Biochemist: A phenylalanine at the very end of the target's chain lends its ring to the site in question. The target is a YchJ-like middle NTF2-like domain-containing protein from Geothermobacter, possibly a single domain of it, and its partner is a 76-residue minibinder.

Target sequence: MKVQPMIAADPETLVRQRVEAFRRRDFGFIYDSYHPEALFRQQFPDRDGYLRYAKEEIASQMRIERFRILKARQRQERAEVIFHQLLMTASGAQESFEMALLERIGGRWLYLGSQRMDRAMFQGRPEELGFADFETAPERIFF

Starting binder: SFFQRLFELVRPPLSRFPSAFELVALVFGFMLAMEKKGKSDEEMKEIVKMLAEELDKAETAREVAEIIQRFRKEYA

Structure prediction before any mutation:
Amino acid sequence: MKVQPMIAADPETLVRQRVEAFRRRDFGFIYDSYHPEALFRQQFPDRDGYLRYAKEEIASQMRIERFRILKARQRQERAEVIFHQLLMTASGAQESFEMALLERIGGRWLYLGSQRMDRAMFQGRPEELGFADFETAPERIFF
Amino acid sequence: SFFQRLFELVRPPLSRFPSAFELVALVFGFMLAMEKKGKSDEEMKEIVKMLAEELDKAETAREVAEIIQRFRKEYA
């Protein structure tokens, strides 16, 4: 039994919670989901600064139209989650794969960052995408 | 807003790169850091104009990120 829907007992649950938070424009949840050592924290050391950025750029510039987790793996307190998403942006639809990197601290899964690959950079079906395909990913995102 | 108007100075050079979302976040973080240090609106405008000129010369997203980081260290 899960104690609360907002407590991420596993890495896939955290990734899903973040997608729903983006859809709700709950950027406080997004900020609070980051690992204290995430590079994200260096970029946005102030919570209100991130909220201002998110409301001014993220909320007006993109919407997550489709999202699905393709696979996940966990080793001890670290996890990787591959997901497929379609973003609707001001410049059009963007389809990509991402591999989220997560770490558990004190029983909570927290977000370290991710790597992104445009759909066009992968020649197979989404279900064929594996963790090794991200070893040479052309674009790295830390938040 | 003032930040949105400043940001439009750098949006064209940033839009040349597929990693634009990350680059937008870098610039916005820089503008926030300048504001926190107490830079006036006019000071920030002149600094962002200089940044935009440097970004026009960049050939890769990594060069863009390095330029933004250098400006952050120097002005914020």

Structural biologist: Every structure and binding effect we discuss is computed rather than measured.

Biochemist: In the binder's second helix, E35 forms a salt bridge with target R52. Could you tell me whether E35P improves affinity?

Structural biologist: No, predicted affinity drops sharply, and the mutant cannot be placed reliably on the target. Proline removes the charge and probably distorts the helix too, so either could be responsible.

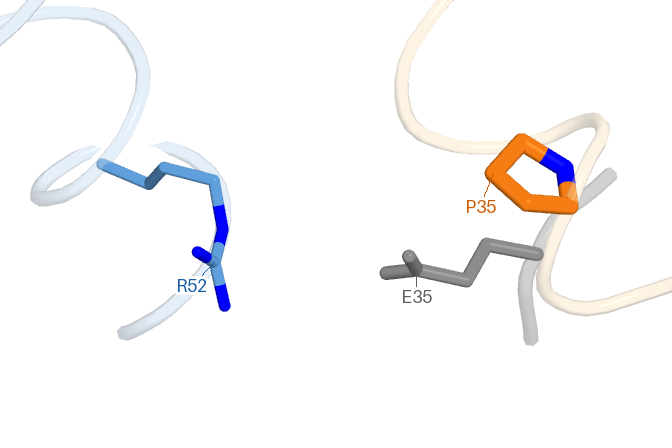
E35P beside target R52, with the old side chain gray, the new one orange and target residues blue. Each close-up shows one of several predicted models, with close polar atoms joined by dashes; only those that persist from model to model count as bonds in the text.

Biochemist: Binder R11, in the first helix, pairs with the opposite charge of target E57. If R11G were built, would it beat the starting design?

Structural biologist: Probably not; it is predicted to fall short. No dependable binding arrangement emerges. Glycine cannot make the salt bridge and may also loosen the helix.

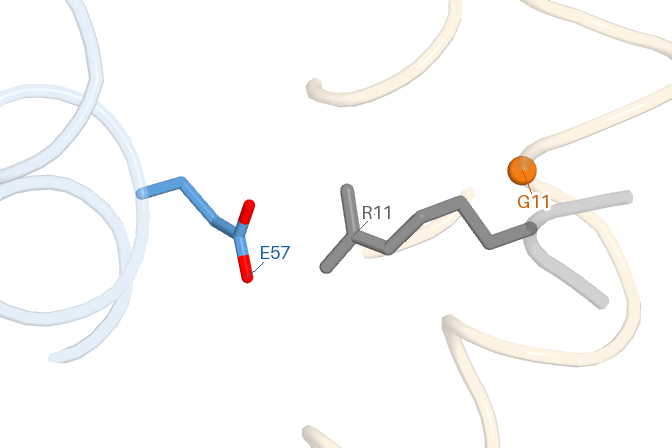
R11G beside target E57.

Biochemist: S19, in a binder loop, rests against target E139. I wonder whether S19Y makes a weaker binder.

Structural biologist: Stronger, in fact, by prediction, so it becomes the best design so far. The tyrosine lies against target R116 and R140 and hydrogen-bonds to the latter. Its broad ring probably covers surface that serine cannot reach, although binder E22 loses contact with target I141 and F143.

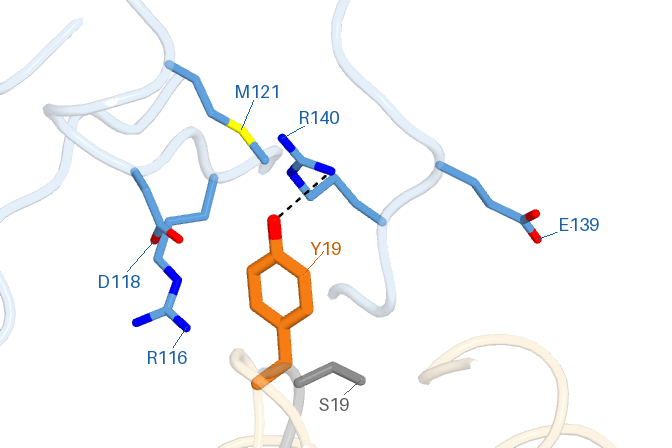
S19Y among target R116, E139 and R140.

Biochemist: Binder F3, in the first helix, leans on target R52. Suppose F3Y were added. Would binding be poorer?

Structural biologist: Yes, it is expected to be poorer, so F3 stays. A hydrogen bond to R52 replaces the packing, perhaps a bad trade where water can already satisfy the arginine.

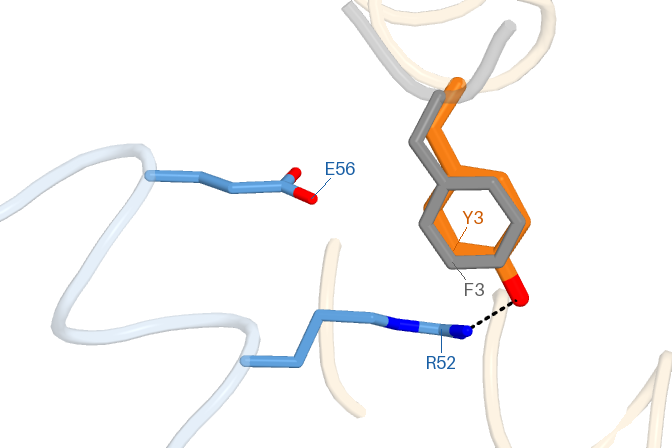
F3Y near target R52 and E56.

Biochemist: L32, in the binder's second helix, touches target F44 and G49. Does L32I improve affinity?

Structural biologist: No, computed affinity drops. Isoleucine touches the same residues, and binder K36 even reaches target D46, so the contacts don't explain the loss. Branching close to the backbone may suit this helix less well.

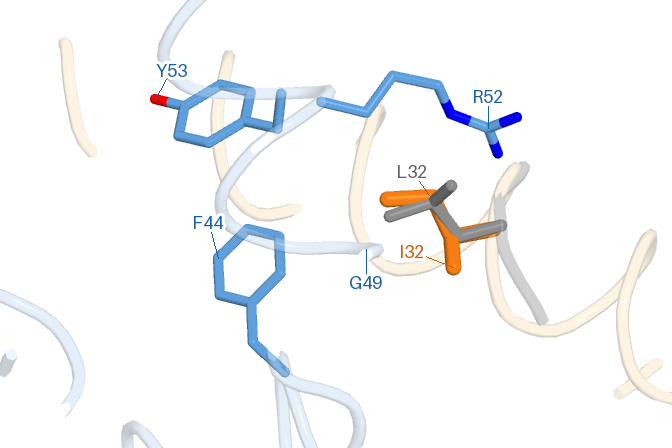
L32I near target F44, G49, R52 and Y53.

Biochemist: On that helix, F28 lies against target Y53, E56 and E57. Would F28Y beat the best design so far?

Structural biologist: Most likely, yes; it is predicted to bind better and is carried forward. The ring stays against Y53 and E57 while its hydroxyl hydrogen-bonds to E56, though that doesn't establish the bond as the cause.

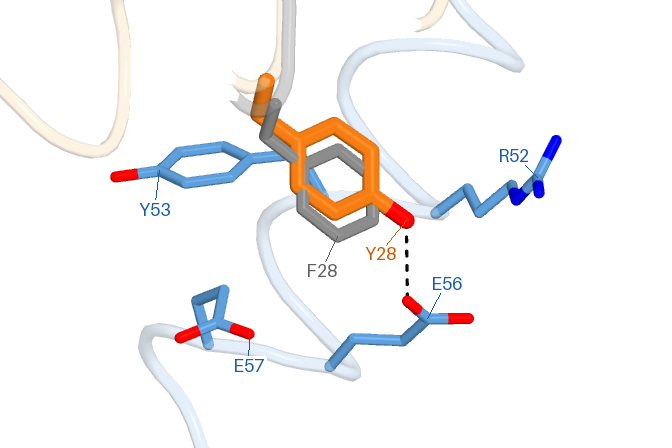
F28Y among target R52, Y53, E56 and E57.

Biochemist: From the binder's fourth helix, R72 hydrogen-bonds to the backbone of target Q42 and Q43, and also bonds to and rests on the Q43 side chain. Does R72W weaken binding?

Structural biologist: Yes, the modelled binder is weaker. Tryptophan still touches Q43 but makes none of those hydrogen bonds, which suggests that arginine's flexible reach and multiple donors matter here.

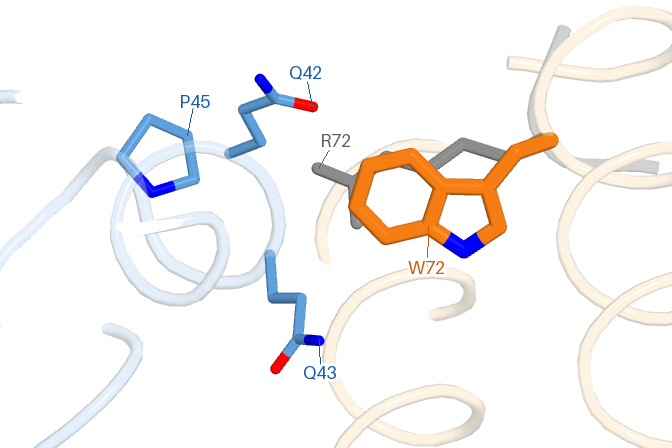
R72W beside target Q42, Q43 and P45.

Biochemist: Binder L23, in the second helix, only grazes target I141. With L23F present, would this be a poorer binder?

Structural biologist: No, a better one in the predictions, and the edit is kept. The new ring meets F143, the target's terminal phenylalanine, plausibly turning a marginal contact into useful aromatic packing.

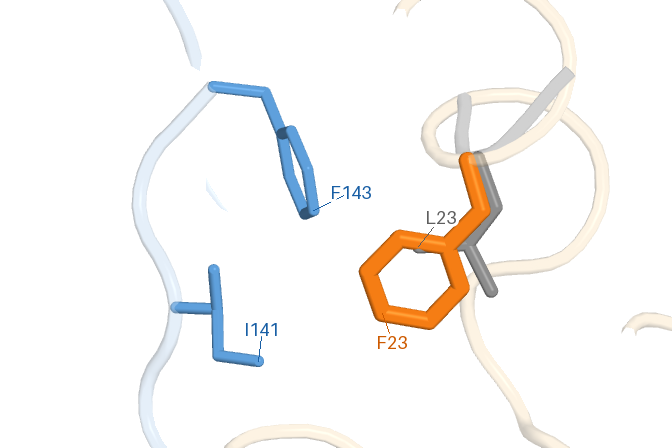
L23F beside target I141 and F143.

Biochemist: Binder Y28 still touches target Y53 and E57 and hydrogen-bonds to E56. Can you tell me whether going back with Y28F improves affinity?

Structural biologist: No, predicted affinity is about steady, so Y28 stays. Phenylalanine lies against target R52, Y53, E56 and E57. Packing may make up for the missing bond, and the hydroxyl's earlier advantage seems to depend on the surrounding design.

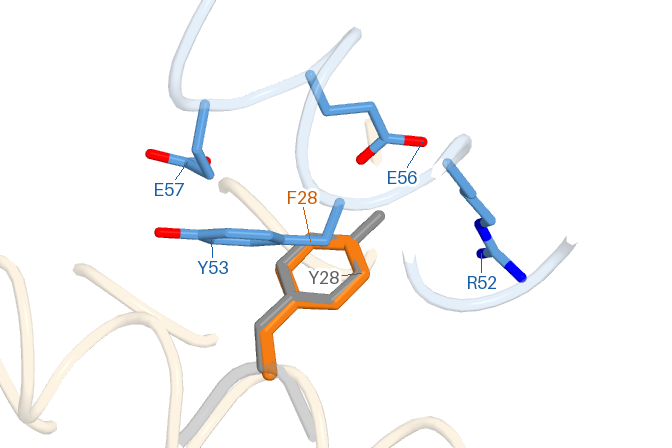
Y28F among target R52, Y53, E56 and E57.

Biochemist: Binder Y19 now contacts target R116, I141 and F143 and hydrogen-bonds to the E139 backbone. Would a Y19S mutant outdo the best design so far?

Structural biologist: Probably not; it is computed to fall far short. Serine hydrogen-bonds to target R140, but the ring's contacts vanish and binder F23 parts from target F143. The tyrosine appears to support its neighbour as well.

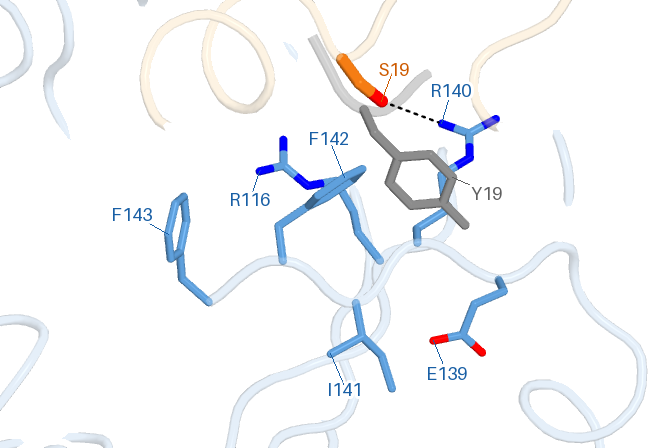
Y19S near target R116, E139, R140, I141 and F143.

Biochemist: E22, in the binder's second helix, forms a salt bridge with target R116 and touches F143. Might E22D make a weaker binder?

Structural biologist: Not weaker; it is predicted to be stronger and joins the best design so far. Aspartate keeps both contacts. Nearby, binder P18 meets target D118, while binder Y19 reaches target M117 and bonds to the D118 backbone, at the cost of some earlier hydrogen bonds. The shorter acid may let this loop settle more snugly.

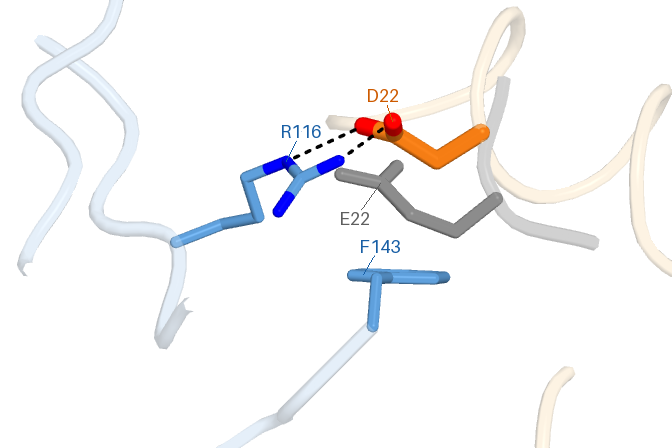
E22D beside target R116 and F143.

Biochemist: Binder A61, in the fourth helix, just brushes target E139 and I141. Suppose A61D were present. Would binding suffer?

Structural biologist: Yes, it is expected to be far poorer. Aspartate gains a salt bridge with target R140, but the binder's P18 and Y19 lose packing against target M117, D118 and I141. The new charge pair seems to come at the loop's expense.

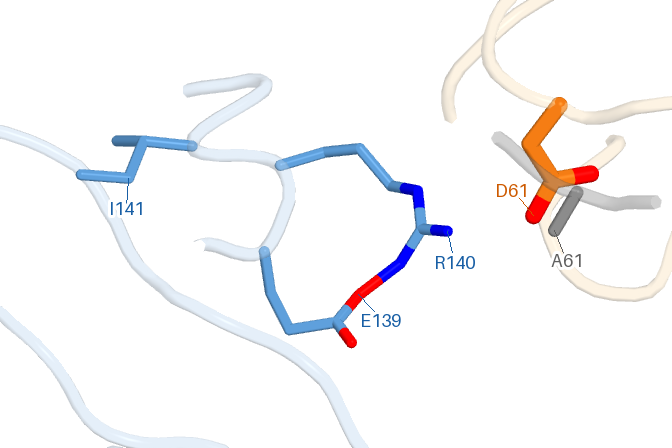
A61D near target E139, R140 and I141.

Biochemist: Binder D22 pairs with target R116 and rests on F143. Does D22I raise affinity?

Structural biologist: No, modelled affinity drops steeply. Isoleucine hardly reaches R116, and the binder's loop loses packing against target M117 and D118. A hydrocarbon cannot answer arginine's charge, which is the likely problem.

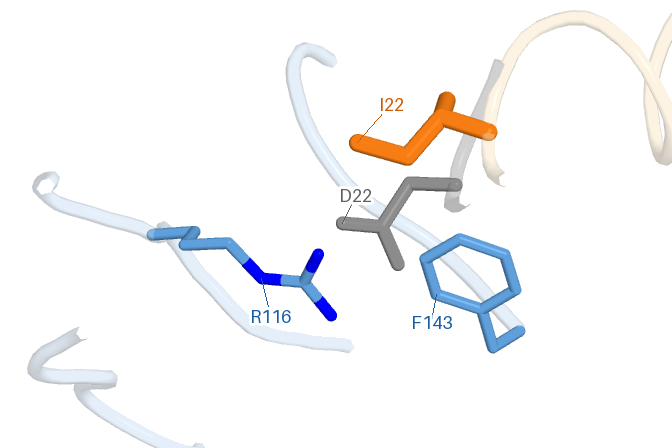
D22I beside target R116 and F143.

Biochemist: And if that same salt-bridging aspartate became threonine, would D22T beat the best design so far?

Structural biologist: Probably not; the prediction puts it far behind. Threonine hydrogen-bonds to target R116 and still touches F143, yet binder Y19 loses its contact with target M117 and its bond to D118. Polarity alone apparently cannot replace the negative charge.

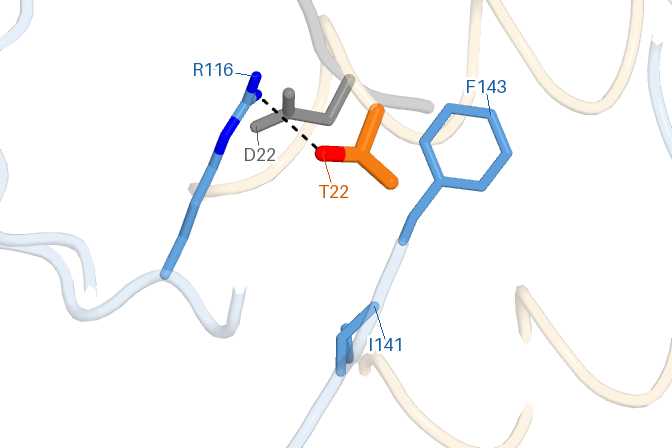
D22T near target R116, I141 and F143.

Biochemist: F7, in the binder's first helix, sits against target E57. I wonder whether F7I weakens binding.

Structural biologist: It strengthens predicted binding, in fact, and is carried forward. Isoleucine scarcely touches E57, but binder Q4 now meets target E56, binder R11 meets target A90, and binder S15 hydrogen-bonds to target S91. Removing the bulky ring may let the rest of the helix approach.

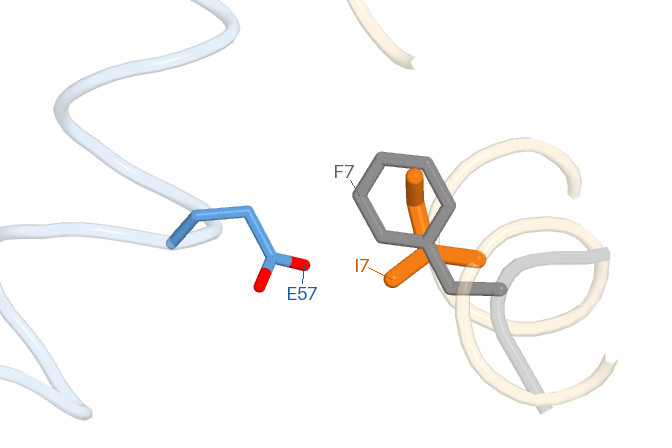
F7I beside target E57.

Biochemist: Binder Y28 now lies across target R52, Y53, E56 and E57, hydrogen-bonding to E56. Would Y28E make a poorer binder?

Structural biologist: Yes, a far poorer one by computation, with no trustworthy placement on the target. It removes the ring and would put a negative charge beside two target glutamates, so lost packing and repulsion are both plausible.

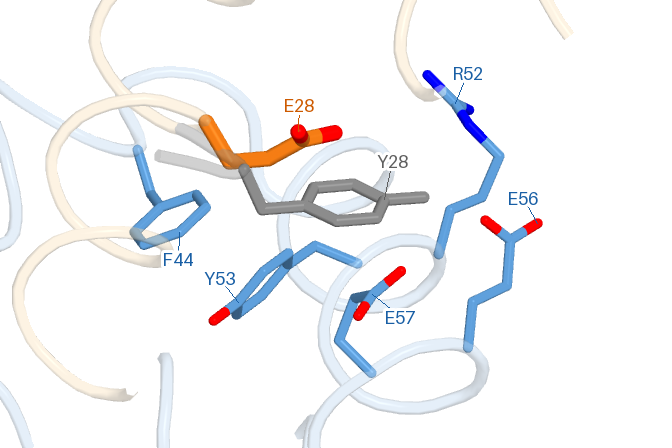
Y28E among target F44, R52, Y53, E56 and E57.

Biochemist: A25, in the binder's second helix, touches target Y53. Could you say whether A25W improves affinity?

Structural biologist: No, predicted affinity falls a long way. The binder adopts a different position, with tryptophan against target M99, L101, S114, Q115, R140 and F142 and hydrogen-bonded to Q115. I infer that the original arrangement has no room for it.

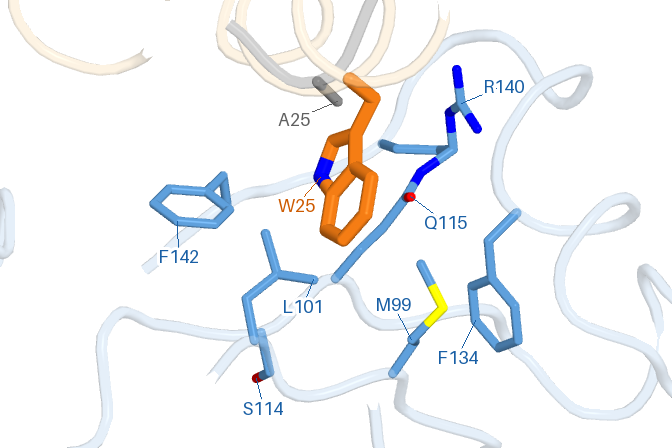
A25W near target M99, L101, Q115 and F142, with the old binder laid onto the new pose.

Biochemist: Binder Y19 currently touches target R116, M117, D118, I141 and F143 and bonds to the D118 backbone. In this setting, would Y19S beat the best design so far?

Structural biologist: Probably not; it is again predicted to fall far short. Serine only skims R116, the binder shifts, and its first helix loses contacts with target Q61, A90 and S91. The tyrosine seems to help position the whole binder.

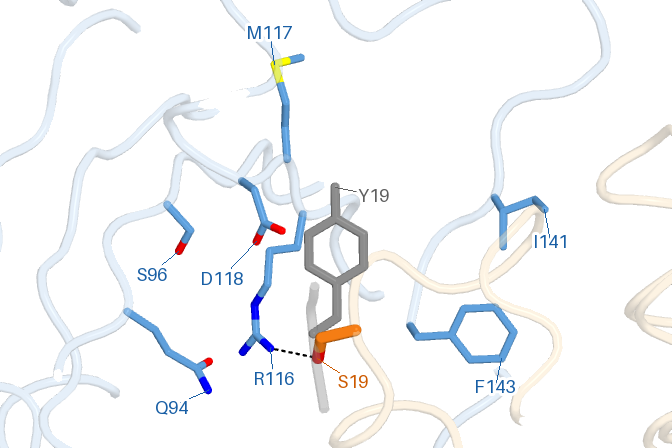
Y19S among target R116, M117, D118, I141 and F143.

Biochemist: G29, in the binder's second helix, makes only glancing contact with target Q43 and F44. Does G29K give a weaker binder?

Structural biologist: Yes, a much weaker one in the modelling, and no convincing complex forms. The helix probably passes too close to the target here to accommodate a long, charged side chain.

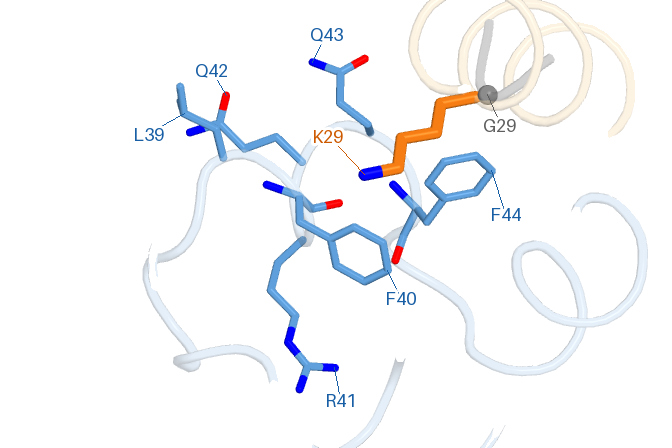
G29K near target Q42, Q43 and F44, with the mutant laid onto the earlier design's pose.

Biochemist: Which design comes out best overall?

Structural biologist: The one carrying F7I/S19Y/E22D/L23F/F28Y. It is predicted to bind far better than the start, and its interface is modelled with confidence.

Its sequence is: SFFQRLIELVRPPLSRFPYAFDFVALVYGFMLAMEKKGKSDEEMKEIVKMLAEELDKAETAREVAEIIQRFRKEYA

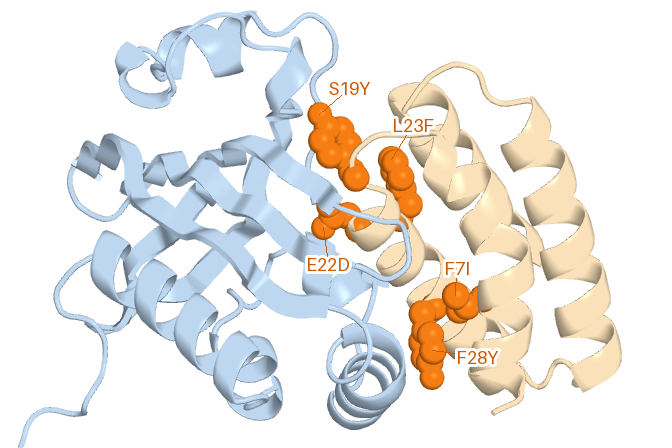
The whole final complex, with the target pale blue, the binder pale orange and side chains that differ from the start as orange spheres.

Biochemist: So what does this target want from a binder?

Structural biologist: The predictions favor a cluster around target R116 and F143: tyrosine at binder position 19, an acid at 22, preferably aspartate, and phenylalanine at 23. Along the second helix, they favor an aromatic ring at 28 against target Y53, with the hydroxyl not always needed, leucine at 32, and the small residues at 25 and 29.

Around that core, they favor keeping binder R11 and E35 opposite target E57 and R52, respectively, and binder R72 for hydrogen bonds to target Q42 and Q43. In the first helix, they prefer phenylalanine at 3 and isoleucine at 7.

They argue against bulk at 25 or 29, an acid at 28 or 61, a neutral residue at 22, serine at 19, and helix breakers in place of salt bridges. A new polar contact is no guarantee of better predicted binding when it costs existing packing.